Varying a nanobody against the nucleoid-associated protein FC27_GL000577

Our target is the nucleoid-associated protein FC27_GL000577, from Lactobacillaceae: MSKGPNFGNMGGNMADLMRQAQKMQQQVQEAQNEIKNSEYEGKAAGDLVTVKINGERKVTDLKIAEKLIDPDDPDTLQDMVIMALNDANDKMMEDQKNKLGQYAGGLGGMNGMM

Our starting nanobody, numbered sequentially rather than by an antibody scheme, is: QVQLQESGGGLVQPGGSLRLSCAASGFSLKYNDMSWVRQAPGEGREWVSYIRVVKNTTYYADSVKGRFTIARDNVKNTLYLLMDSLKSDDTAVYYCARSIMFRPGRGLNFIFDVWGQGTQVTVSS

In silico complex, binder last:
């Protein structure tokens, strides 16, 4: 049996398909890296609480307006921080959908990226 | 663009019921506390009810307790005010508002940063 590409046209087509798959995988990795380097800001009660998270889901900044700092009403502050964090997380998840949604069929969904 | 649009007002007889709706766009009720506020003819605005997202806690002005119910539907992104046992004193333009209630020194204070256009409720025979 001869060595080499007896399946040249089929082998060439498979090599082109593999190259296209590798390019798509690279594009997905680049989008994932862009998300990891992104920052998302969440807010509650207008600007009274602001939070920043990055694409690695780490909180990188938290600002609280002085009027919410009241030892007689800690629950309002806690609630506003929770809401600001959830707002930031929603924005991050929407950005993931925007940047990776075109690849969802090839990646089997987005669950592993959450 | 952040917007609130009320609907469901109308003319009703004393003792009747109405359901007001407030459609929110540009933000999610899932993460934002909301109020109903009313304004009778020639009067200032009077806070009516408030719903807090965390724990879904509801608050009412004494004038409406036991008669009104605030509720929200996060799927439709819509706030409701269910009004029962309506009285002539309930005649007002009703507004929904994005709001926060806080209690410095045990008082009730509100910040309102987004308002709807209002819907008229008239209770008359």
């Amino acid at each position: 049996m001869s060595k080499g590409p007896n399946f040249g046209n089929m082998g060439g087509n498979m090599a082109d398909l593999m190259r296209q798959a590798q390019k798509m995988q690279q594009q997905v990795q680049e989008a994932q890296n862009e998300i990891k380097n992104s920052e998302y800001e969440g807010k509650a009660a207008g600007d009274l609480v602001t939070v920043k998270i990055n694409g690695e889901r780490k909180v990188t900044d938290l600002k609280i307006a002085e009027k919410l700092i009241d030892p007689d009403d800690p629950d309002t502050l806690q609630d506003m921080v929770i809401m600001a964090l959830n707002d930031a997380n929603d924005k991050m998840m929407e950005d993931q959908k925007n940047k990776l949604g075109q690849y969802a069929g090839g990646l089997g969904g987005m669950n592993g990226m959450m | 663009q952040v917007q609130l649009q009320e609907s469901g007002g109308g003319l009703v007889q004393p003792g009747g019921s109405l359901r007001l709706s407030c459609a929110a766009s540009g933000f999610s009720l899932k993460y934002n506390d909301m109020s109903w506020v009313r304004q009778a003819p020639g009067e200032g605005r009077e806070w009516v009810s408030y719903i807090r997202v965390v724990k879904n806690t509801t608050y009412y002005a004494d004038s409406v307790k036991g008669r009104f119910t605030i509720a929200r539907d996060n799927v439709k992104n819509t706030l409701y005010l269910l009004m029962d046992s309506l009285k002539s004193d309930d005649t007002a333009v009703y507004y929904c508002a994005r709001s926060i209630m806080f209690r410095p020194g045990r008082g009730l204070n509100f910040i309102f940063d987004v308002w709807g256009q209002g819907t008229q409720v008239t209770v008359s025979s």

Every structure and outcome here comes from a computed prediction of the interface, and none from a measurement of binding.

We begin with two substitutions in the nanobody's CDR3 loop, M101D and R103K. Met101 only grazes target Thr76, while Arg103 makes a salt bridge and a backbone hydrogen bond with target Asp73. Predicted binding is weaker, so the starting design remains the current lead. The variant has no reliable pose from which to read contacts. An added acid may be unwelcome beside the target's aspartates, or lysine may stand in poorly for arginine.

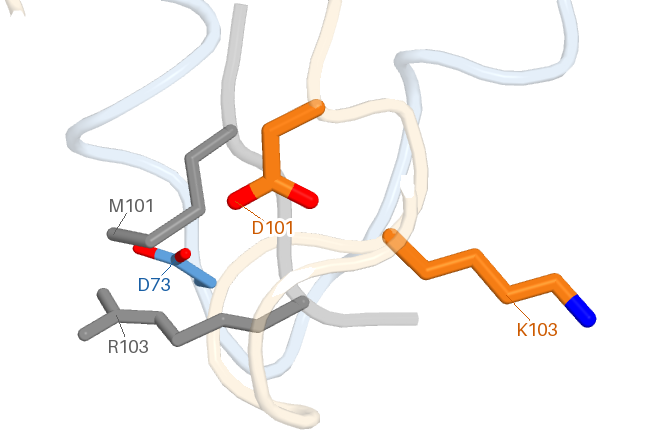
R103K and M101D are shown with target Asp73, with old side chains in gray, new ones in orange and target residues in blue. Throughout, dashed lines are the polar contacts of just the one model drawn; the description keeps to bonds found in a majority of the models.

The next step is V54K, in CDR2, where the valine rests against target Asp79 and Ile82. This weakens predicted binding, and the pose becomes uncertain. Although lysine could in principle pair with the aspartate, a compact, nonpolar side chain probably sits better against the isoleucine on this helix.

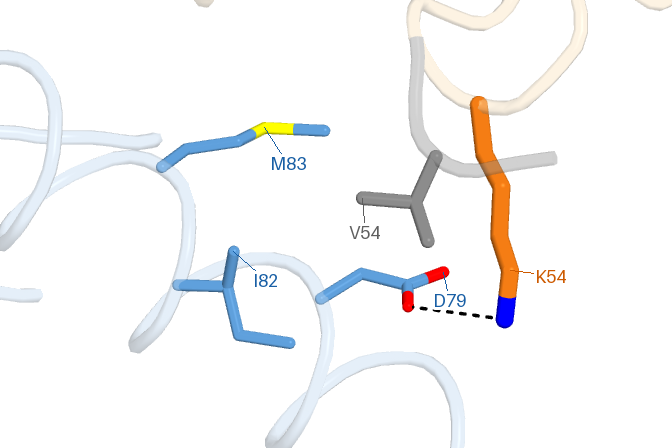
V54K is shown with target Asp79, Ile82 and Met83.

Now the same V54K comes with F102E, replacing a CDR3 phenylalanine that lies against target Thr76. The pair is predicted to bind more weakly than the current lead, with no dependable placement. Glutamate may be repelled by this acidic surface, but V54K is unfavorable by itself, so we cannot judge F102E separately.

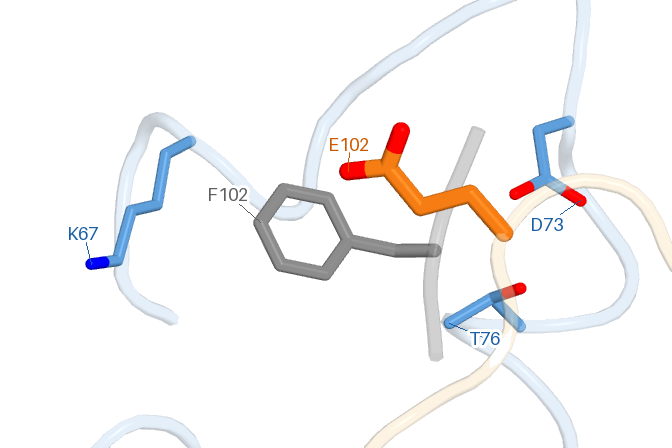
F102E appears with target Lys67, Asp73 and Thr76.

Consider N32Y with I111V. Both old residues make light contact: Asn32, in CDR1, with target Met83, and Ile111, in CDR3, with target Leu48 and Lys67. The result is weaker predicted binding and an unsettled pose. Such marginal contacts explain little, though tyrosine may need too much room, or valine may fall short of its neighbors.

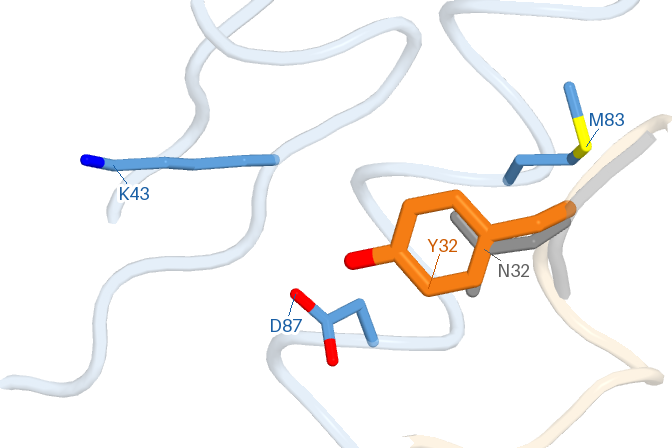
N32Y, laid onto the earlier design's pose, is shown with target Lys43, Met83 and Asp87.

F102P and R103Y change adjacent nanobody residues, the ring against target Thr76 and the arginine paired with target Asp73. Predicted binding weakens, and no trustworthy pose emerges. Proline restricts the backbone and tyrosine carries no positive charge, so loop shape and electrostatics are both possible causes.

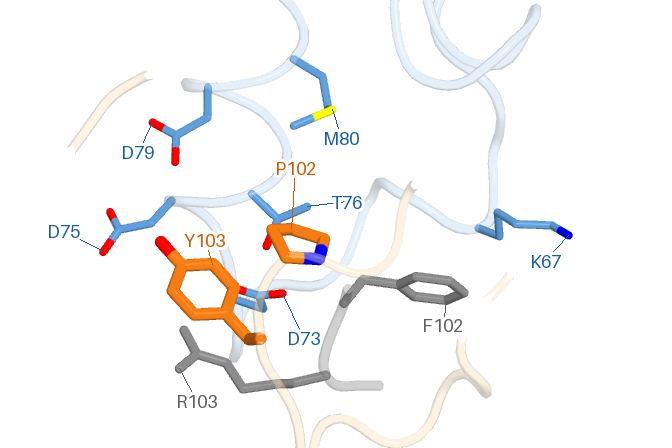
F102P and R103Y, laid onto the earlier design's pose, are shown with target residues including Lys67, Asp73 and Thr76.

The following step combines Y31R with R103F. Tyr31, in CDR1, lies against target Asn86 and Asp90 and hydrogen bonds to the latter, while Arg103 holds target Asp73. This variant has weaker predicted binding and cannot be placed with confidence. Two separate patches change at once, and either could be responsible.

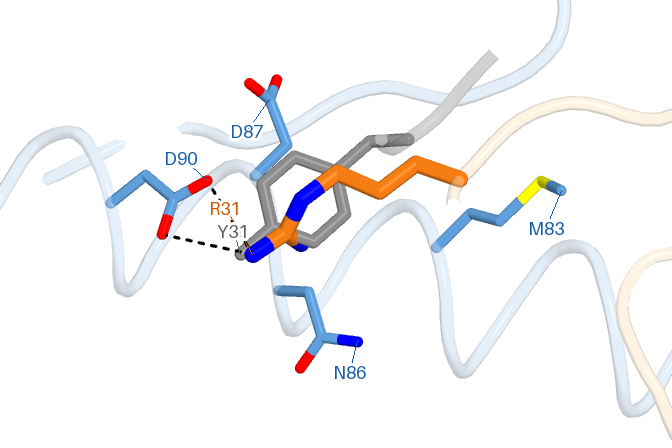
Y31R is shown with target Met83, Asn86, Asp87 and Asp90.

With R52M and R103A, two nanobody arginines become nonpolar. Arg52, in CDR2, hydrogen bonds to target Thr76 and forms a salt bridge with target Asp79, and Arg103 pairs with target Asp73. Binding is predicted to be weaker. The new contacts are uncertain, but neither replacement can form a salt bridge, which plausibly matters on so acidic a surface.

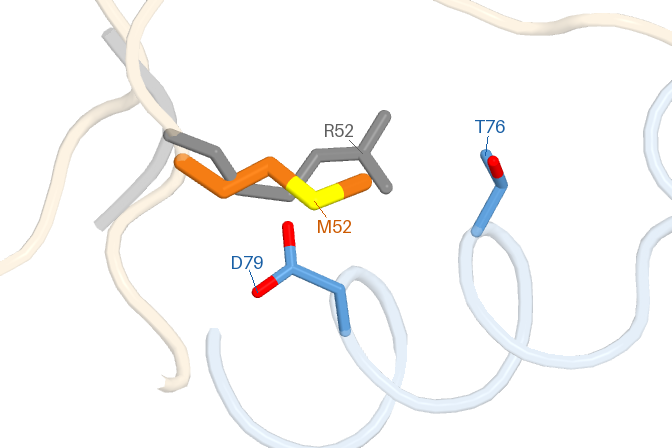
R52M appears beside target Thr76 and Asp79.

R52T and F102N put small polar side chains at two positions that both contact target Thr76, with Arg52 also reaching target Asp79. Predicted binding comes out weaker, without a credible pose. Threonine lacks arginine's reach and charge, and asparagine lacks the broad face of a ring, so either may cover this helix less well.

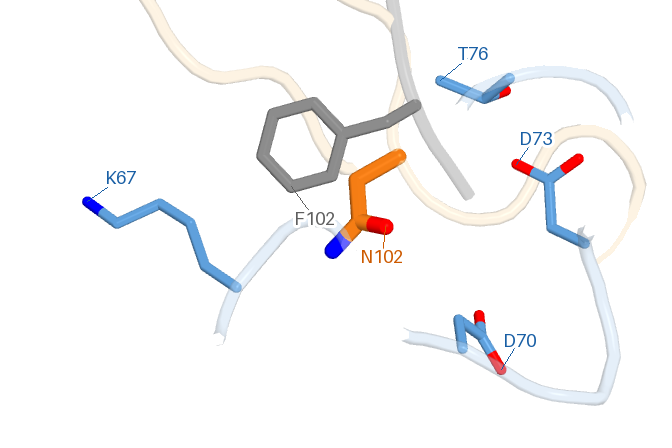
F102N is shown with target Lys67, Asp70, Asp73 and Thr76.

Now we see Y31R alone, replacing the tyrosine beside target Asn86 and Asp90. It gives weaker predicted binding and leaves the pose unresolved. So this substitution is unfavorable even without R103F. Nearby acids do not guarantee that an arginine will help, and perhaps its long, charged side chain fits this spot poorly.

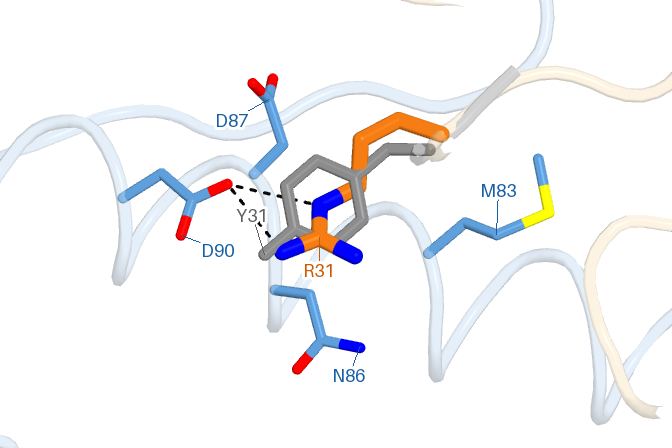
Y31R appears among target Met83, Asn86, Asp87 and Asp90.

R103N with G105R moves an arginine along CDR3. Arg103 pairs with target Asp73, whereas Gly105 has no lasting contact. Predicted binding is about the same, and the current lead stays. Asn103 loses the salt bridge but keeps the backbone hydrogen bond. The new Arg105 bonds to the backbone of target Asp72, and the nanobody's Arg106 gains salt bridges with target Asp70 and Asp72. Neighboring arginines seem able to compensate for the missing one.

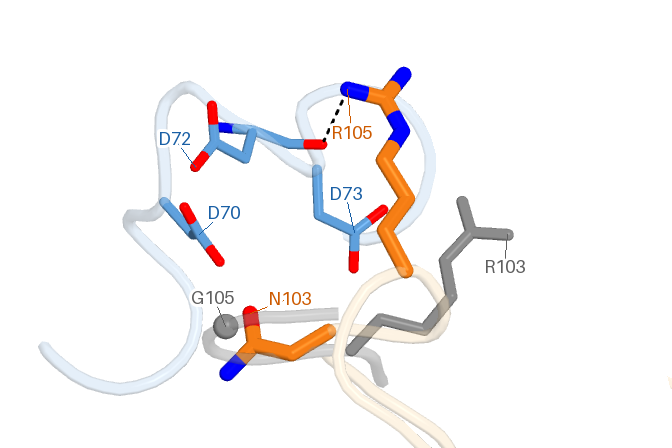
R103N and G105R are shown with target Asp70, Asp72 and Asp73.

Next come R52H and P104D. Arg52 engages target Thr76 and Asp79, and Pro104 just brushes target Asp70. The prediction is for weaker binding, with no well-defined pose. Histidine is shorter than arginine and mostly neutral, while the new aspartate would bring like charges together, so both could contribute.

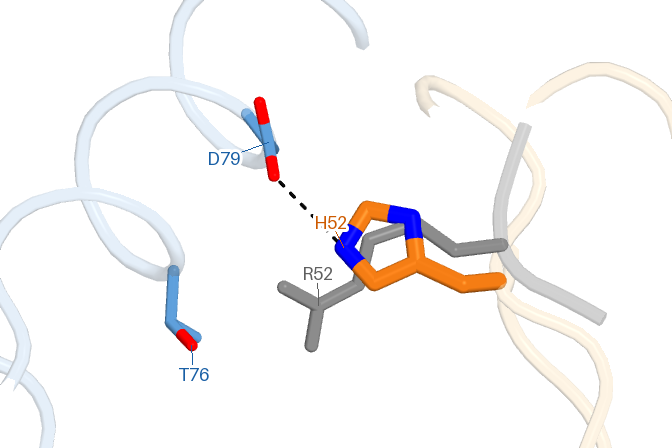
R52H is shown beside target Thr76 and Asp79.

I100V trims one carbon from a CDR3 side chain that nestles against target Ala45 and Met80. Predicted binding is stronger, and this variant becomes the current lead. Val100 keeps both contacts. Elsewhere in the nanobody, Arg103 gains a salt bridge with target Asp72, and Ile111 settles against target Leu48. The smaller side chain may let the whole loop seat more closely.

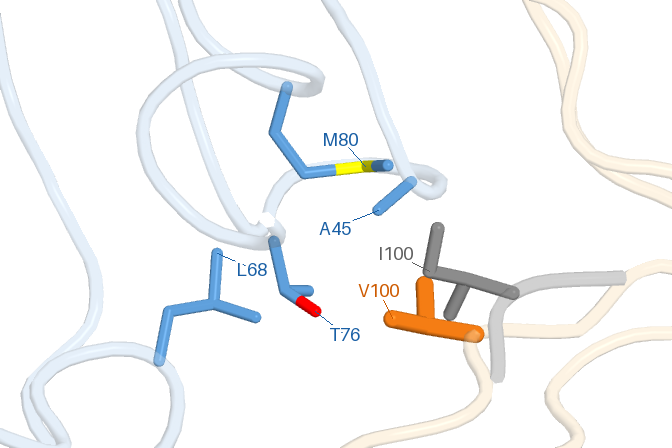
I100V appears with target Ala45, Leu68, Thr76 and Met80.

With Val100 carried forward, we turn to R103Q and I111M. In the current lead, Arg103 forms salt bridges with target Asp70 and Asp72 and contacts Asp73, while Ile111 leans on target Leu48 and Lys67. This step weakens predicted binding. Gln103 retains the Asp73 contacts, but has a hydrogen bond to Asp70 in place of the salt bridges. Met111 touches Leu48 and loses Lys67. Reduced charge pairing and looser packing are both plausible reasons.

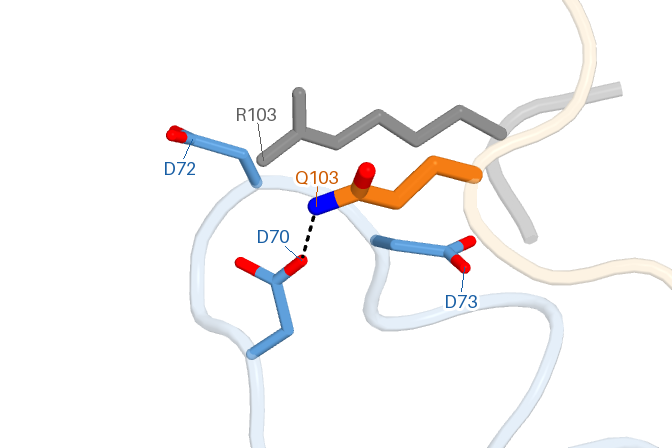
R103Q is shown with target Asp70, Asp72 and Asp73.

K55R, in CDR2, and N109R, in CDR3, replace residues that have no consistent contact with the target. Together they give stronger predicted binding, and both join the current lead. Arg55 lies along target Asp75 and Asp79, forming salt bridges with them. Arg109 pairs with target Asp70 and hydrogen bonds to the backbone of target Lys67. These gains apparently outweigh the packing lost between nanobody Arg52 and target Asp79, and between nanobody Val100 and target Ala45, though we cannot divide the credit.

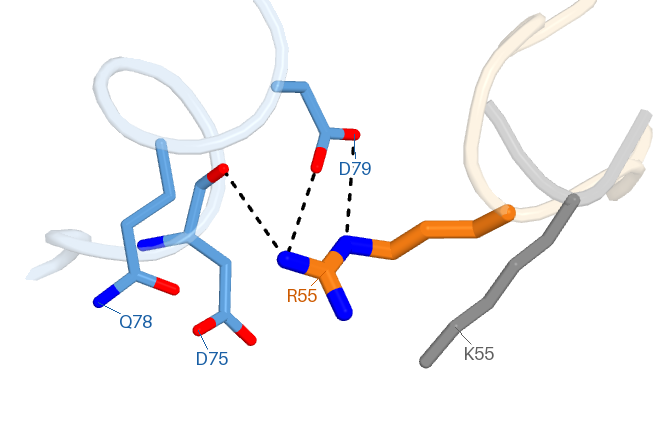
K55R appears with target Asp75, Gln78 and Asp79.

Now take D33Y and P104L. Asp33, in CDR1, skims target Met80 and Met83, and Pro104 now lightly touches target Asp73. Predicted binding is far weaker, and the variant has no reliable pose. Those faint contacts do not explain so large a change. Tyrosine might crowd the target helix, or the proline might be holding CDR3 in shape.

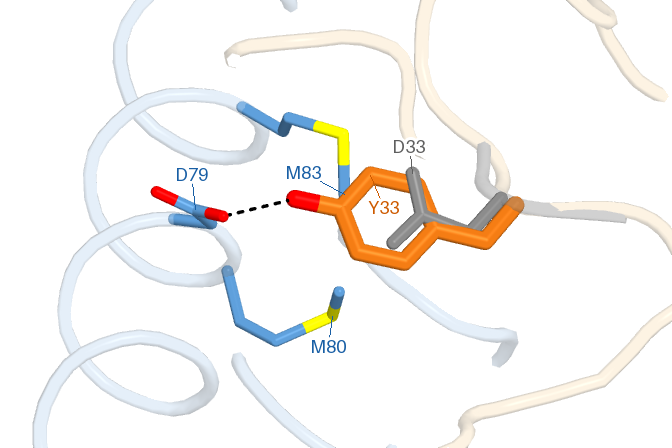
D33Y is shown with target Asp79, Met80 and Met83.

F102Y and R103Y place tyrosines side by side in CDR3. Here Phe102 rests on target Leu68, Asp70 and Thr76, and Arg103 pairs with target Asp70 and contacts Asp73. The variant is predicted to bind more weakly. Tyr102 keeps only Thr76, and Tyr103 only the backbone hydrogen bond to Asp73. In the nanobody, Asn32 gains a bond to the backbone of target Ala45, but Arg106 loses its bond to target Asp72 and Arg109 its salt bridge with target Asp70. This suggests a looser fit along the target's acidic loop.

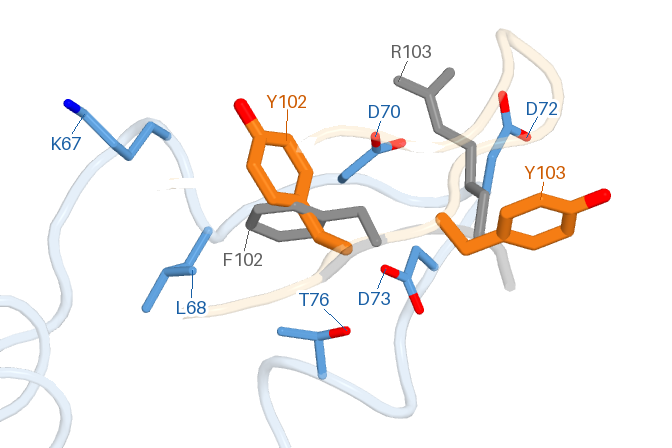
F102Y and R103Y are shown with target Lys67, Leu68, Asp70, Asp72, Asp73 and Thr76.

The next step pairs Y31N with D113S. Tyr31 spreads across target Met83, Asn86, Asp87 and Asp90, hydrogen bonding to Asp90, while Asp113, in CDR3, grazes target Ala45 and Gly46. Predicted binding strengthens, and both substitutions enter the current lead. Asn31 sits against target Lys43 and Asp87, hydrogen bonding to Asp87 and the Lys43 backbone, and its own backbone bonds to that of target Ala45. Nanobody Asn32 gains bonds to the backbone of target Ala45 and Gly46, while Ser113 makes no persistent contact.

In exchange, the nanobody's Lys30 and Arg55 lose salt bridges with target Asp90 and Asp75, respectively, and its Val54 leaves target Met83. The new CDR1 hydrogen bonds may be the benefit, but removing an acid at position 113 could also help.

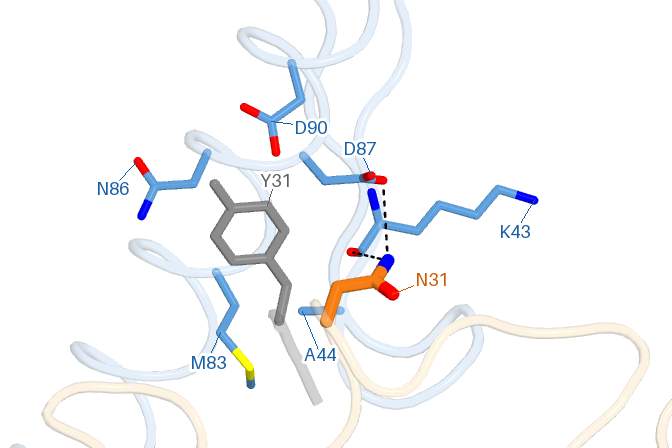
Y31N appears with target residues including Lys43, Ala44, Asp87 and Asp90.

R98S and R103V replace two CDR3 arginines. Arg98 scarcely reaches target Gly46, and Arg103 pairs with target Asp70 and Asp72 while making its backbone bond to Asp73. Here predicted binding is much weaker. Ser98 has no regular partner, and Val103 stays against Asp73, backbone bond intact, without the salt bridges. Nanobody Val54 regains target Met83, but Arg52 loses its packing against target Thr76, Asp79 and Met80. Lost positive charge is a likely cause, though Arg98 may also support the loop's shape.

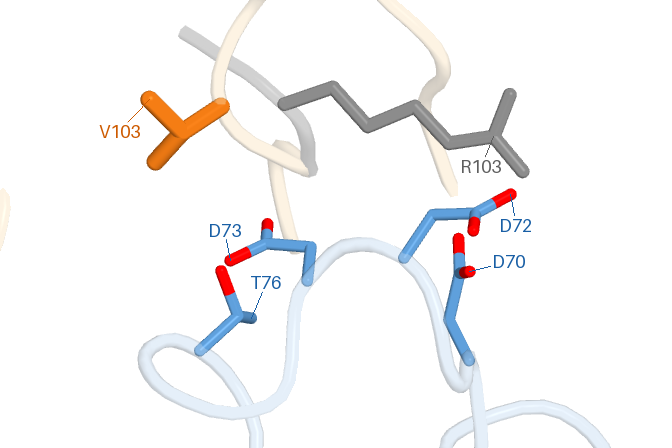
R103V is shown with target Asp70, Asp72, Asp73 and Thr76.

Then we have R55H and R109I. Arg55 pairs with target Asp79, and Arg109 engages target Asp70 and the Lys67 backbone. Predicted binding is weaker than for the current lead. Neither replacement keeps a stable contact, and nanobody Arg52 comes away from target Met80. Since the original lysine and asparagine also failed to engage, these positions seem to benefit from arginine's combination of reach, charge and hydrogen bonding.

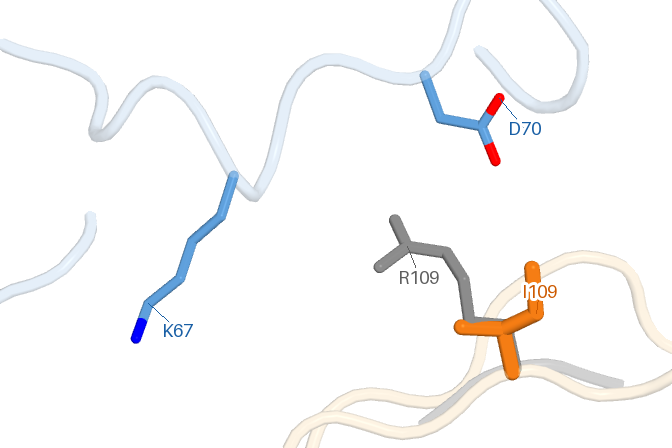
R109I appears beside target Lys67 and Asp70.

The best design of the series carries Y31N, K55R, I100V, N109R and D113S. Its predicted binding is far stronger than that of the start, and its interface is modelled with confidence. Its sequence is: QVQLQESGGGLVQPGGSLRLSCAASGFSLKNNDMSWVRQAPGEGREWVSYIRVVRNTTYYADSVKGRFTIARDNVKNTLYLLMDSLKSDDTAVYYCARSVMFRPGRGLRFIFSVWGQGTQVTVSS

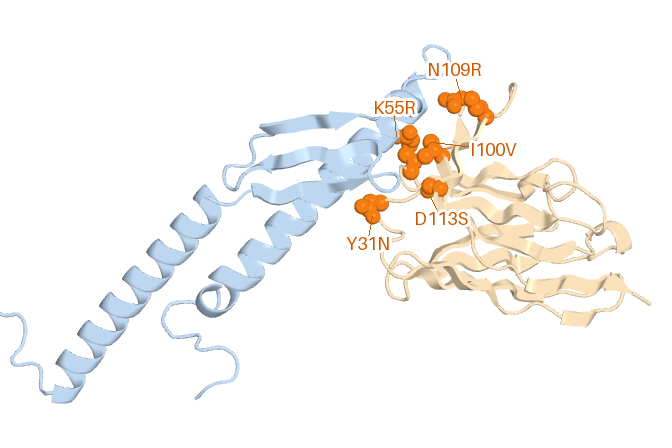
The whole final complex shows the target in pale blue and the nanobody in pale orange, with side chains that differ from the start as orange spheres.

So what does this target want from a binder? The predictions favor well-placed arginines facing its aspartates: nanobody Arg52 and Arg55 at target Asp79, and Arg103, Arg106 and Arg109 along the target loop bearing Asp70, Asp72 and Asp73. They also favor compact nonpolar side chains against the helices, with Val53 on target Met83, Val54 on target Ile82, and Val100 on target Leu68 and Met80. Phe102 adds a ring against target Leu68 and Thr76, and Ile111 covers target Leu48. In CDR1, the small amides Asn31 and Asn32 supply hydrogen bonds to the target backbone at Lys43, Ala45 and Gly46.

The clearest things to avoid are lysine at nanobody position 54 and arginine at 31, each of which weakens predicted binding alone. With less certainty, because the substitutions come in pairs, the predictions also disfavor new acids in CDR3, tyrosine at 32 or 33, and replacing Phe102 or Pro104. They favor keeping each salt-bridging arginine, unless a neighbor can take over its work.